A nanobody against a MazG domain protein from Clostridium bornimense

The starting design is a 125-residue nanobody whose CDR2 and CDR3 loops lie across a helical face of its target, the NTP pyrophosphohydrolase MazG putative catalytic core domain-containing protein from Clostridium bornimense. All structures and outcomes here are computed predictions, untested by experiment.

Target sequence: MDNKELVEVVDKAIEYCDKLEKAISNGAELFRSDKIADGSKLLLEILDAIQWVIDVAAGTKDLQTSKVDIEDVNEKLKLAIEAFENSDYNLLGDVLEYEVLEGTSNIKTSLQTVKKNK

Starting design: QVQLQESGGGLVQPGGSLRLSCAASGLTISDYNMGWFRQAPGKEREFVAMIGRSSLFTDYADSVKGRFTISRDNGKNTVYLQMDSLKPEDTAVYYCAAGENTYYATTNPSRYSSWGQGTQVTVSS

Here is the predicted structure of the unmutated complex.
Amino acid sequence: MDNKELVEVVDKAIEYCDKLEKAISNGAELFRSDKIADGSKLLLEILDAIQWVIDVAAGTKDLQTSKVDIEDVNEKLKLAIEAFENSDYNLLGDVLEYEVLEGTSNIKTSLQTVKKNK
Amino acid sequence: QVQLQESGGGLVQPGGSLRLSCAASGLTISDYNMGWFRQAPGKEREFVAMIGRSSLFTDYADSVKGRFTISRDNGKNTVYLQMDSLKPEDTAVYYCAAGENTYYATTNPSRYSSWGQGTQVTVSS
Repeated sequence: MDNKELVEVVDKAIEYCDKLEKAISNGAELFRSDKIADGSKLLLEILDAIQWVIDVAAGTKDLQTSKVDIEDVNEKLKLAIEAFENSDYNLLGDVLEYEVLEGTSNIKTSLQTVKKNK
Repeated sequence: QVQLQESGGGLVQPGGSLRLSCAASGLTISDYNMGWFRQAPGKEREFVAMIGRSSLFTDYADSVKGRFTISRDNGKNTVYLQMDSLKPEDTAVYYCAAGENTYYATTNPSRYSSWGQGTQVTVSS
């Protein structure tokens, strides 16, 4: 990946983190409001989207001044998946709002520290 | 065999609208980044719009933001480009493309491995 492509990918990933944060908050509210069908559809979109930004964060880790803790983010995702599999939708709403959202914000912060000097 | 077939192009007046479709066979569009590119006479092929594997991730060229909307219907295995407020500068052959599900830049045509034959869009008064 050349430097121009790197800058573009990182800038887009930061933008996508903003969209992802809004989607996570919306998903949490849907599950807490017992709108399970809508919540489940949105959750699938969230899981695919967050994997993409995780991949960018992992691939750029050596360039981050404040490095993301990918294992911590993955643990937060595991909590959400487990809550969903157990049909514990109140827990899922809390995990999305307080764990997954934080994980996404941490990715965004680390991406904002990527060195783009090439 | 992977095939992407564009349709919906044509002649339209400035300010008008068109909806392009890209029907896919031999691949499942929900597994790919799907993009639209265009090429005007005498110019290089340029990025227009992309929809990621997740529909939460869409991207647009600055020249089309707010006027064009990419979407997809996984049940029909089809990607759409709704083009509103068309301008003469939008005149081009529009290509649908499918790219690998990776985190590389999705505006780069070299990241797309499958391409359609193109459909002509002409915006003229």

Numbering runs sequentially along each chain. In CDR2, Leu56 rests against target Ala23, Glu45 and Ile46, and Phe57 against target Tyr16, Ala49, Trp52 and Val53. Binder Ser54 and Ser55 hydrogen-bond to target Glu45, while binder Asp59 pairs with target Lys12. In CDR3, Tyr103 lies against target Met1, Trp52, Asp55 and Val56. Binder Ala105 and Arg111 engage target Glu5, and binder Thr107 meets target Glu8.

Each mutant is made from the parent sequence, the best nanobody so far, and compared with it.

Problem: How does S54H+F57L+A105N+T107K fare?

Solution: It ranks far lower, with no reliable placement on the target. It removes the hydroxyls at positions bonded to target Glu45 and Glu8, along with the ring beside target Tyr16. Any of these losses could matter.

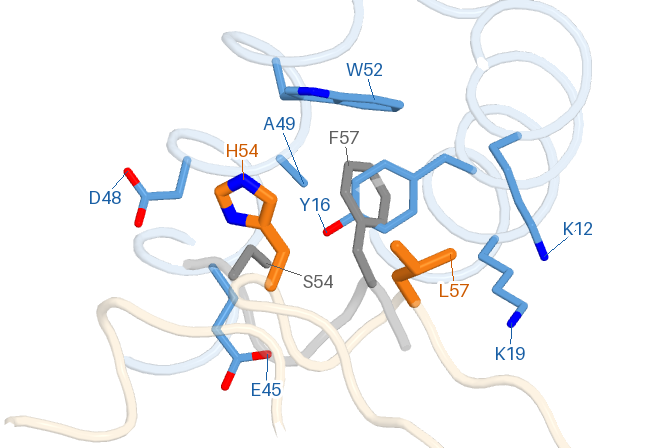
S54H and F57L are shown with old side chains in gray, new ones in orange, and target residues including Tyr16, Glu45 and Trp52 in blue. The close-ups each come from a single predicted structure, whose polar contacts are dashed; the discussion ignores those that don't recur across predictions.

Problem: What does D59V+T102Y+Y103L+N108M do?

Solution: Predicted binding is greatly reduced, and the pose is uncertain. Valine cannot form the salt bridge to target Lys12, and leucine may cover less of the surface around target Trp52 than tyrosine does.

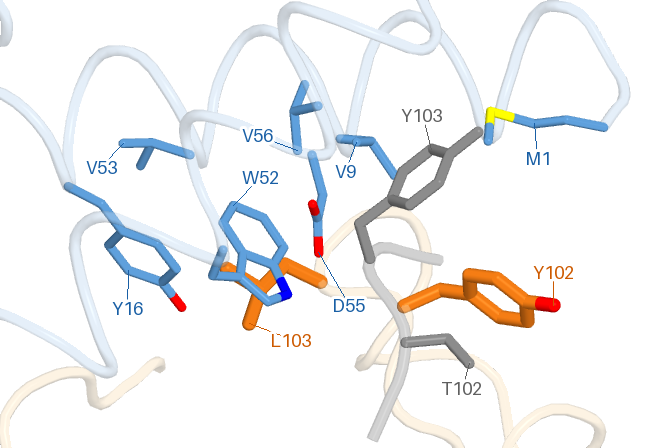
Y103L and T102Y are overlaid on the parent pose near target Met1, Trp52 and Val56.

Problem: Where does F57H+D59N+Y103K+Y104F rank?

Solution: It is far inferior by the score. Its contacts cannot be assigned with confidence, but histidine and lysine bring polarity to largely hydrophobic sites, while asparagine removes the charge facing target Lys12.

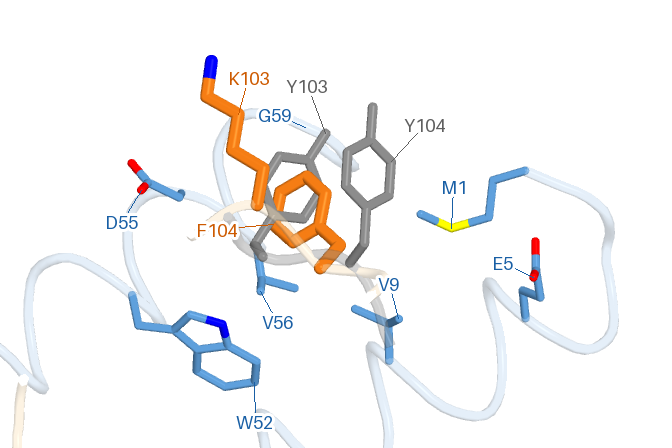
Y103K and Y104F appear with target Met1, Val9 and Trp52.

Problem: What is the effect of S110R?

Solution: It is expected to hurt. Binder Ser110 has no consistent target contact and the mutant has no dependable pose, so the contacts do not explain the drop.

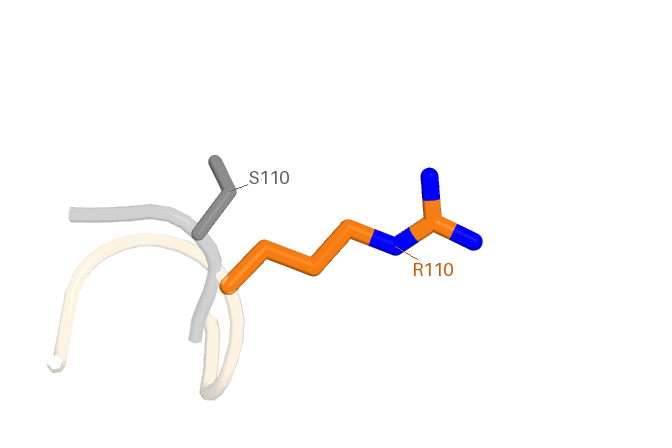
S110R is shown with no target residue close enough to draw.

Problem: How does S54L+F57A+Y103Q+A105T compare?

Solution: It is predicted to impair binding severely, leaving the pose unresolved. Each loop loses an aromatic ring beside target Trp52, a plausible cause that cannot be separated from the other substitutions.

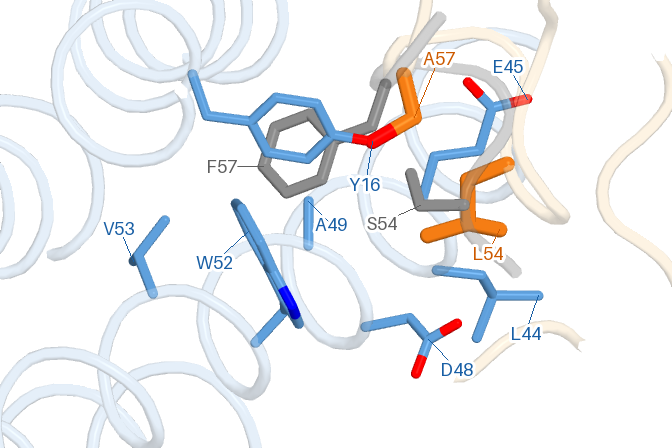
S54L and F57A are drawn with target Tyr16, Glu45, Ala49 and Trp52.

Problem: What happens with R53Y?

Solution: The mutant ranks much lower and cannot be placed reliably. Binder Arg53 only grazes target Asp48, but its positive charge may suit this acidic region, since electrostatic attraction reaches beyond direct contact.

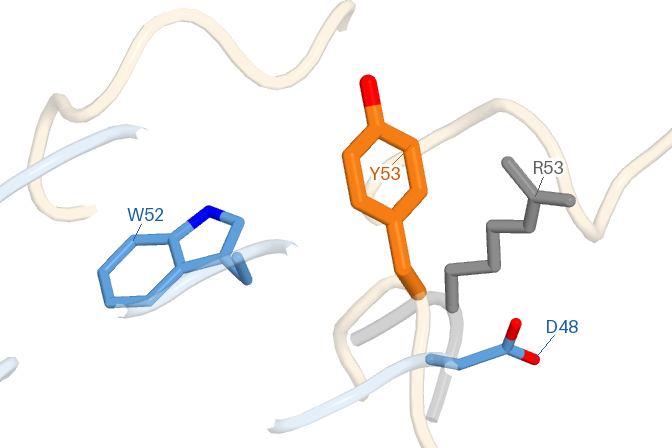
R53Y appears beside target Asp48 and Trp52.

Problem: What follows from S55N+Y104F+T107N+R111L?

Solution: Predicted binding falls sharply, and no trustworthy pose emerges. Leucine cannot replace the arginine's salt bridge to target Glu5, and asparagine may not reproduce the threonine's hydrogen bond to target Glu8.

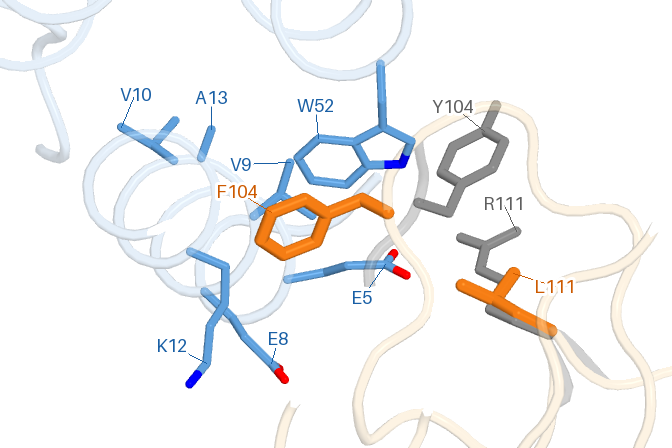
Y104F and R111L are superimposed on the parent pose near target Glu5, Glu8 and Val9.

Problem: What does D59N do alone?

Solution: It is expected to hurt badly. Asparagine is about the size of aspartate but neutral, which points to the lost salt bridge with target Lys12, although the mutant's pose is uncertain.

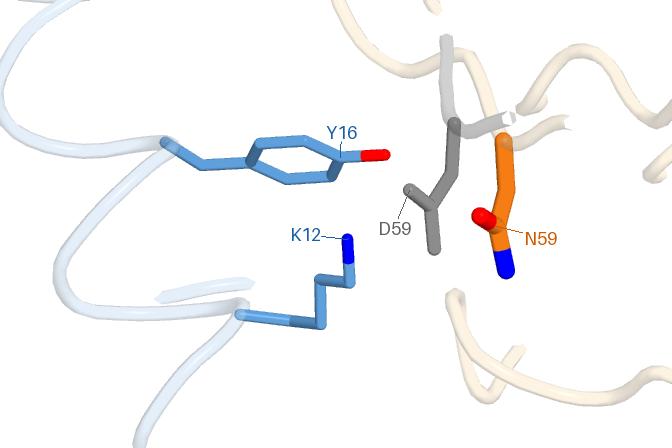
D59N is shown with target Lys12 and Tyr16.

Problem: How does R53Y+D59E+T107I+R111S fare?

Solution: It is much inferior by the score and lacks a reliable pose. Glutamate keeps the negative charge on a longer side chain, but the partners of target Glu5 and Glu8 change, and R53Y is already costly alone.

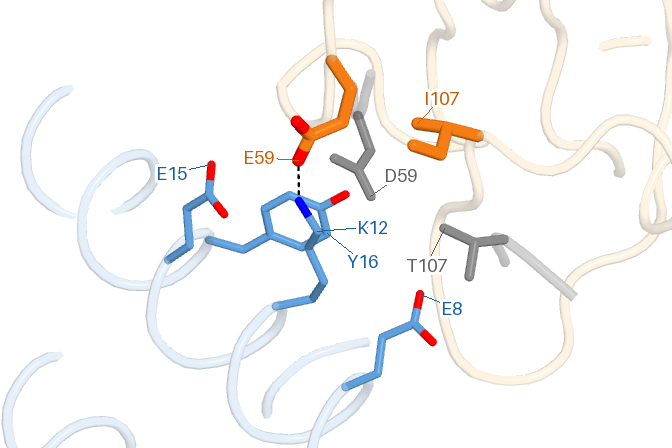
D59E and T107I appear with target Glu8, Lys12 and Tyr16.

Problem: What is predicted for L56F?

Solution: Binding is predicted to be strongly impaired. Leucine fits among target Ala23, Glu45 and Ile46, where a rigid, larger ring may be too bulky. No dependable pose is available to confirm this.

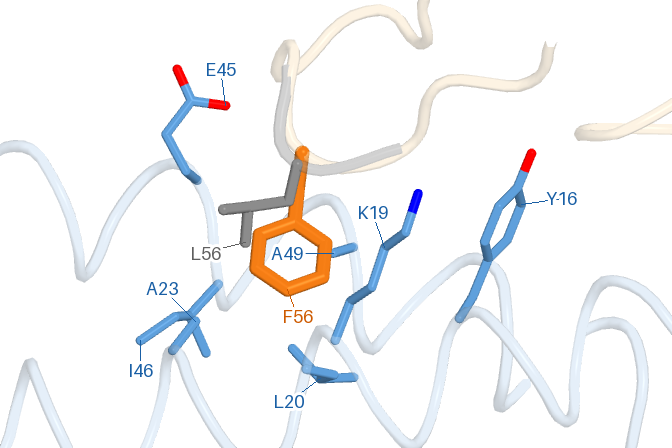
L56F is laid onto the parent pose among target Leu20, Ala23, Glu45 and Ile46.

Problem: Where does R53Y+L56Y+T107A+R111S stand?

Solution: It ranks far lower, with its placement in doubt. It repeats R53Y, puts another ring at binder position 56, and removes side chains bonded to target Glu5 and Glu8, so several causes are possible.

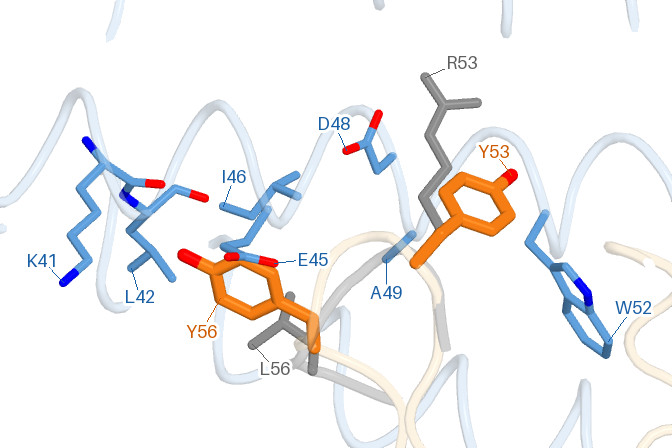
L56Y and R53Y are overlaid on the parent pose near target Glu45, Ile46 and Asp48.

Problem: What is the effect of G52L?

Solution: Predicted binding is improved, and this mutant becomes the parent sequence. Glycine makes no lasting target contact, whereas leucine reaches target Tyr16 and Trp52, probably filling a gap beside their rings with nonpolar surface. Binder Phe57 also gains contact with target Leu20.

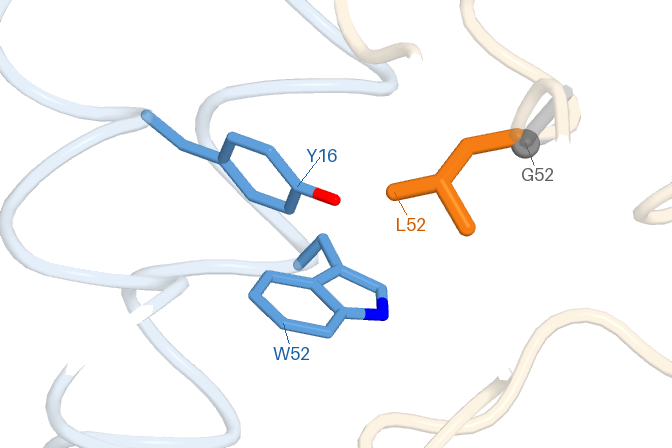
G52L is drawn beside target Tyr16 and Trp52.

Problem: How does Y104S+A105P+S110R+R111Y compare?

Solution: It ranks higher, and all four substitutions join G52L in the parent sequence. Binder Ser104 only brushes target Met1, where the tyrosine sat closely. Proline gives up alanine's backbone hydrogen bond to target Glu5 but nestles against target Met1, Glu5 and Val9. The salt bridge to target Glu5 passes from binder position 111 to Arg110, while binder Tyr111 and Asn108 hydrogen-bond to the same glutamate.

Elsewhere, binder Tyr103 gains contact with target Val9, binder Thr102 loses its backbone bond to target Trp52, and binder Thr107 no longer rests on target Glu8. No substitution can take sole credit. Since S110R alone ranks lower in the starting design, its effect probably depends on its neighbors.

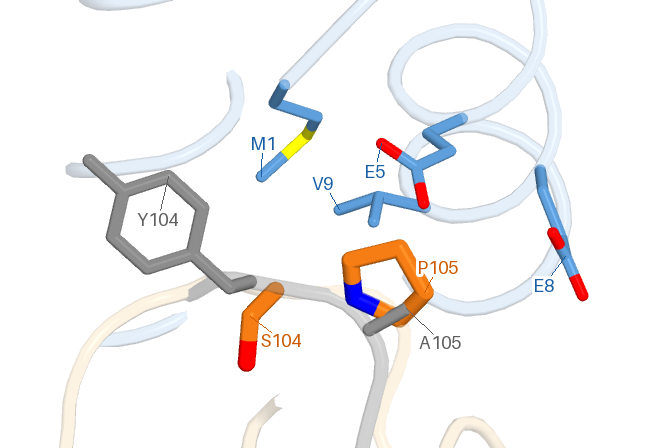
A105P and Y104S appear with target Met1, Glu5, Glu8 and Val9.

Problem: What does L56P+D59E+T102E+T106L do?

Solution: It is expected to hurt greatly, and its pose is unresolved. Proline removes the leucine beside target Ala23 and Ile46 and may distort CDR2, while the longer acid may pair poorly with target Lys12.

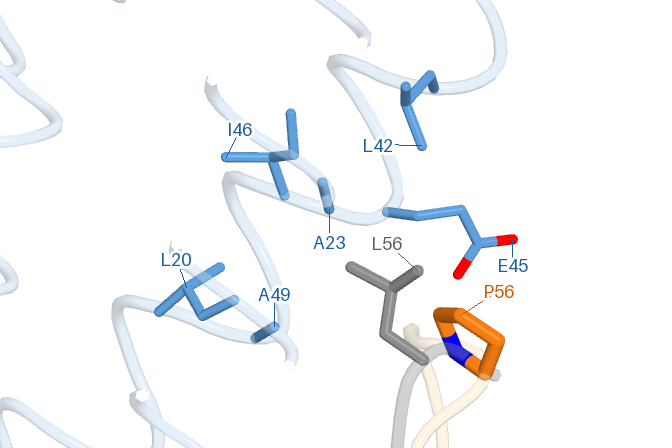
L56P is superimposed on the parent pose near target Ala23, Glu45 and Ile46.

Problem: What happens with L52G+F57L+Y103N+P105F?

Solution: Predicted binding is much reduced. Glycine surrenders the contacts with target Tyr16 and Trp52. Binder Leu57 touches both rings but misses target Leu20 and Val53, and binder Asn103 and Phe105 merely skim the surface. Binder Thr58 shifts its backbone bond from target Lys19 to Tyr16, and binder Thr102 regains its bond to target Trp52, apparently too little to offset the lost packing.

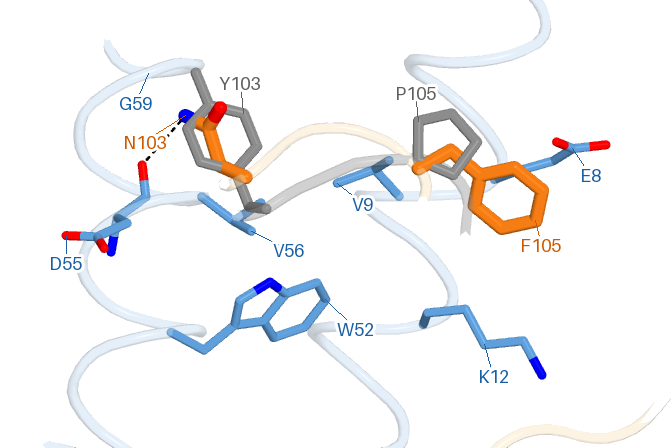
Y103N and P105F are shown with target Val9, Lys12, Trp52 and Val56.

Problem: What is predicted for D31R?

Solution: Predicted binding is essentially unchanged, and the parent sequence stays. Neither side chain at this CDR1 position steadily contacts the target, which may be why the charge reversal is tolerated.

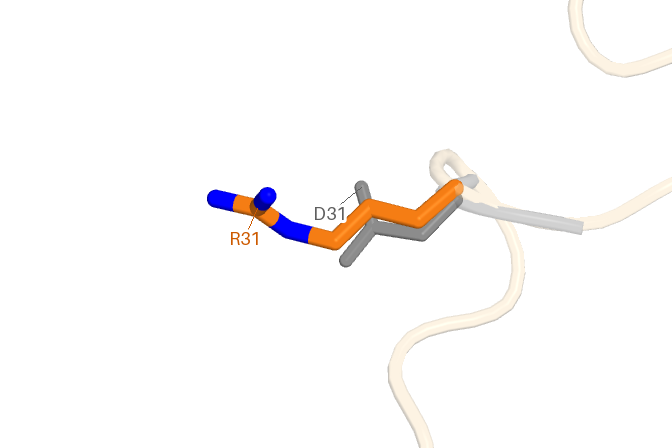
D31R appears with no target residue near enough to draw.

Problem: How does L52V fare?

Solution: It is inferior by the score. Valine still contacts target Tyr16 and Trp52, but being shorter and beta-branched may fill the space less well. Binder Arg53 trades its salt bridge with target Asp48 for contact with target Gln51, and new bridges from binder Arg72 to target Glu45 and Asp48 seem not to compensate.

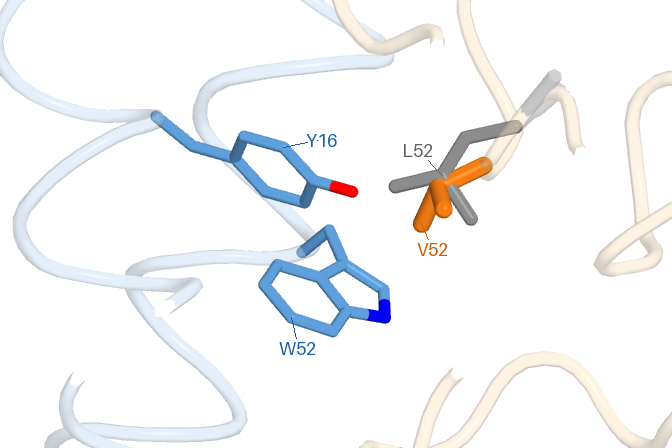
L52V is shown beside target Tyr16 and Trp52.

The best design carries G52L+Y104S+A105P+S110R+R111Y. It ranks far above the start, with a moderately confident predicted interface.

Final design: QVQLQESGGGLVQPGGSLRLSCAASGLTISDYNMGWFRQAPGKEREFVAMILRSSLFTDYADSVKGRFTISRDNGKNTVYLQMDSLKPEDTAVYYCAAGENTYSPTTNPRYYSSWGQGTQVTVSS

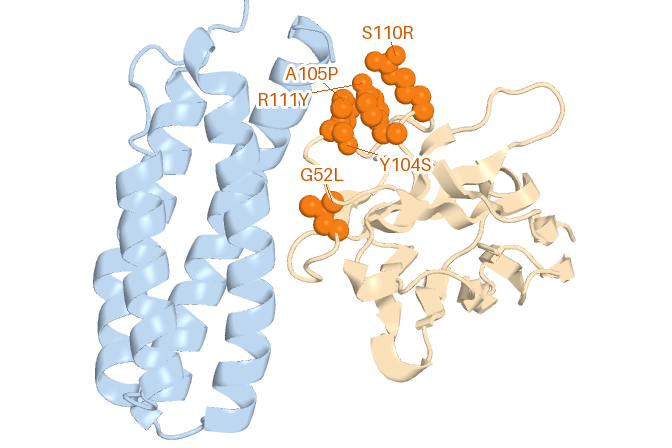
The final complex shows the target in pale blue, the binder in pale orange, and side chains that differ from the start as orange spheres.

The predictions favor a hydrophobic center around target Tyr16 and Trp52, covered by binder Leu52, Phe57 and Tyr103. Leucine is preferred to valine or glycine at binder position 52, and to phenylalanine at 56. Around this center they favor complementary polar groups: binder Arg53 facing target Asp48, binder Asp59 facing target Lys12, and binder Ser54 and Ser55 bonded to target Glu45. In CDR3, Ser104, Pro105, Arg110 and Tyr111 are favored as a set that surrounds target Glu5 with packing, charge and hydrogen bonds. The predictions argue against neutralizing binder positions 53 or 59, introducing Arg110 alone and, on evidence from combined substitutions only, replacing Phe57 or Tyr103.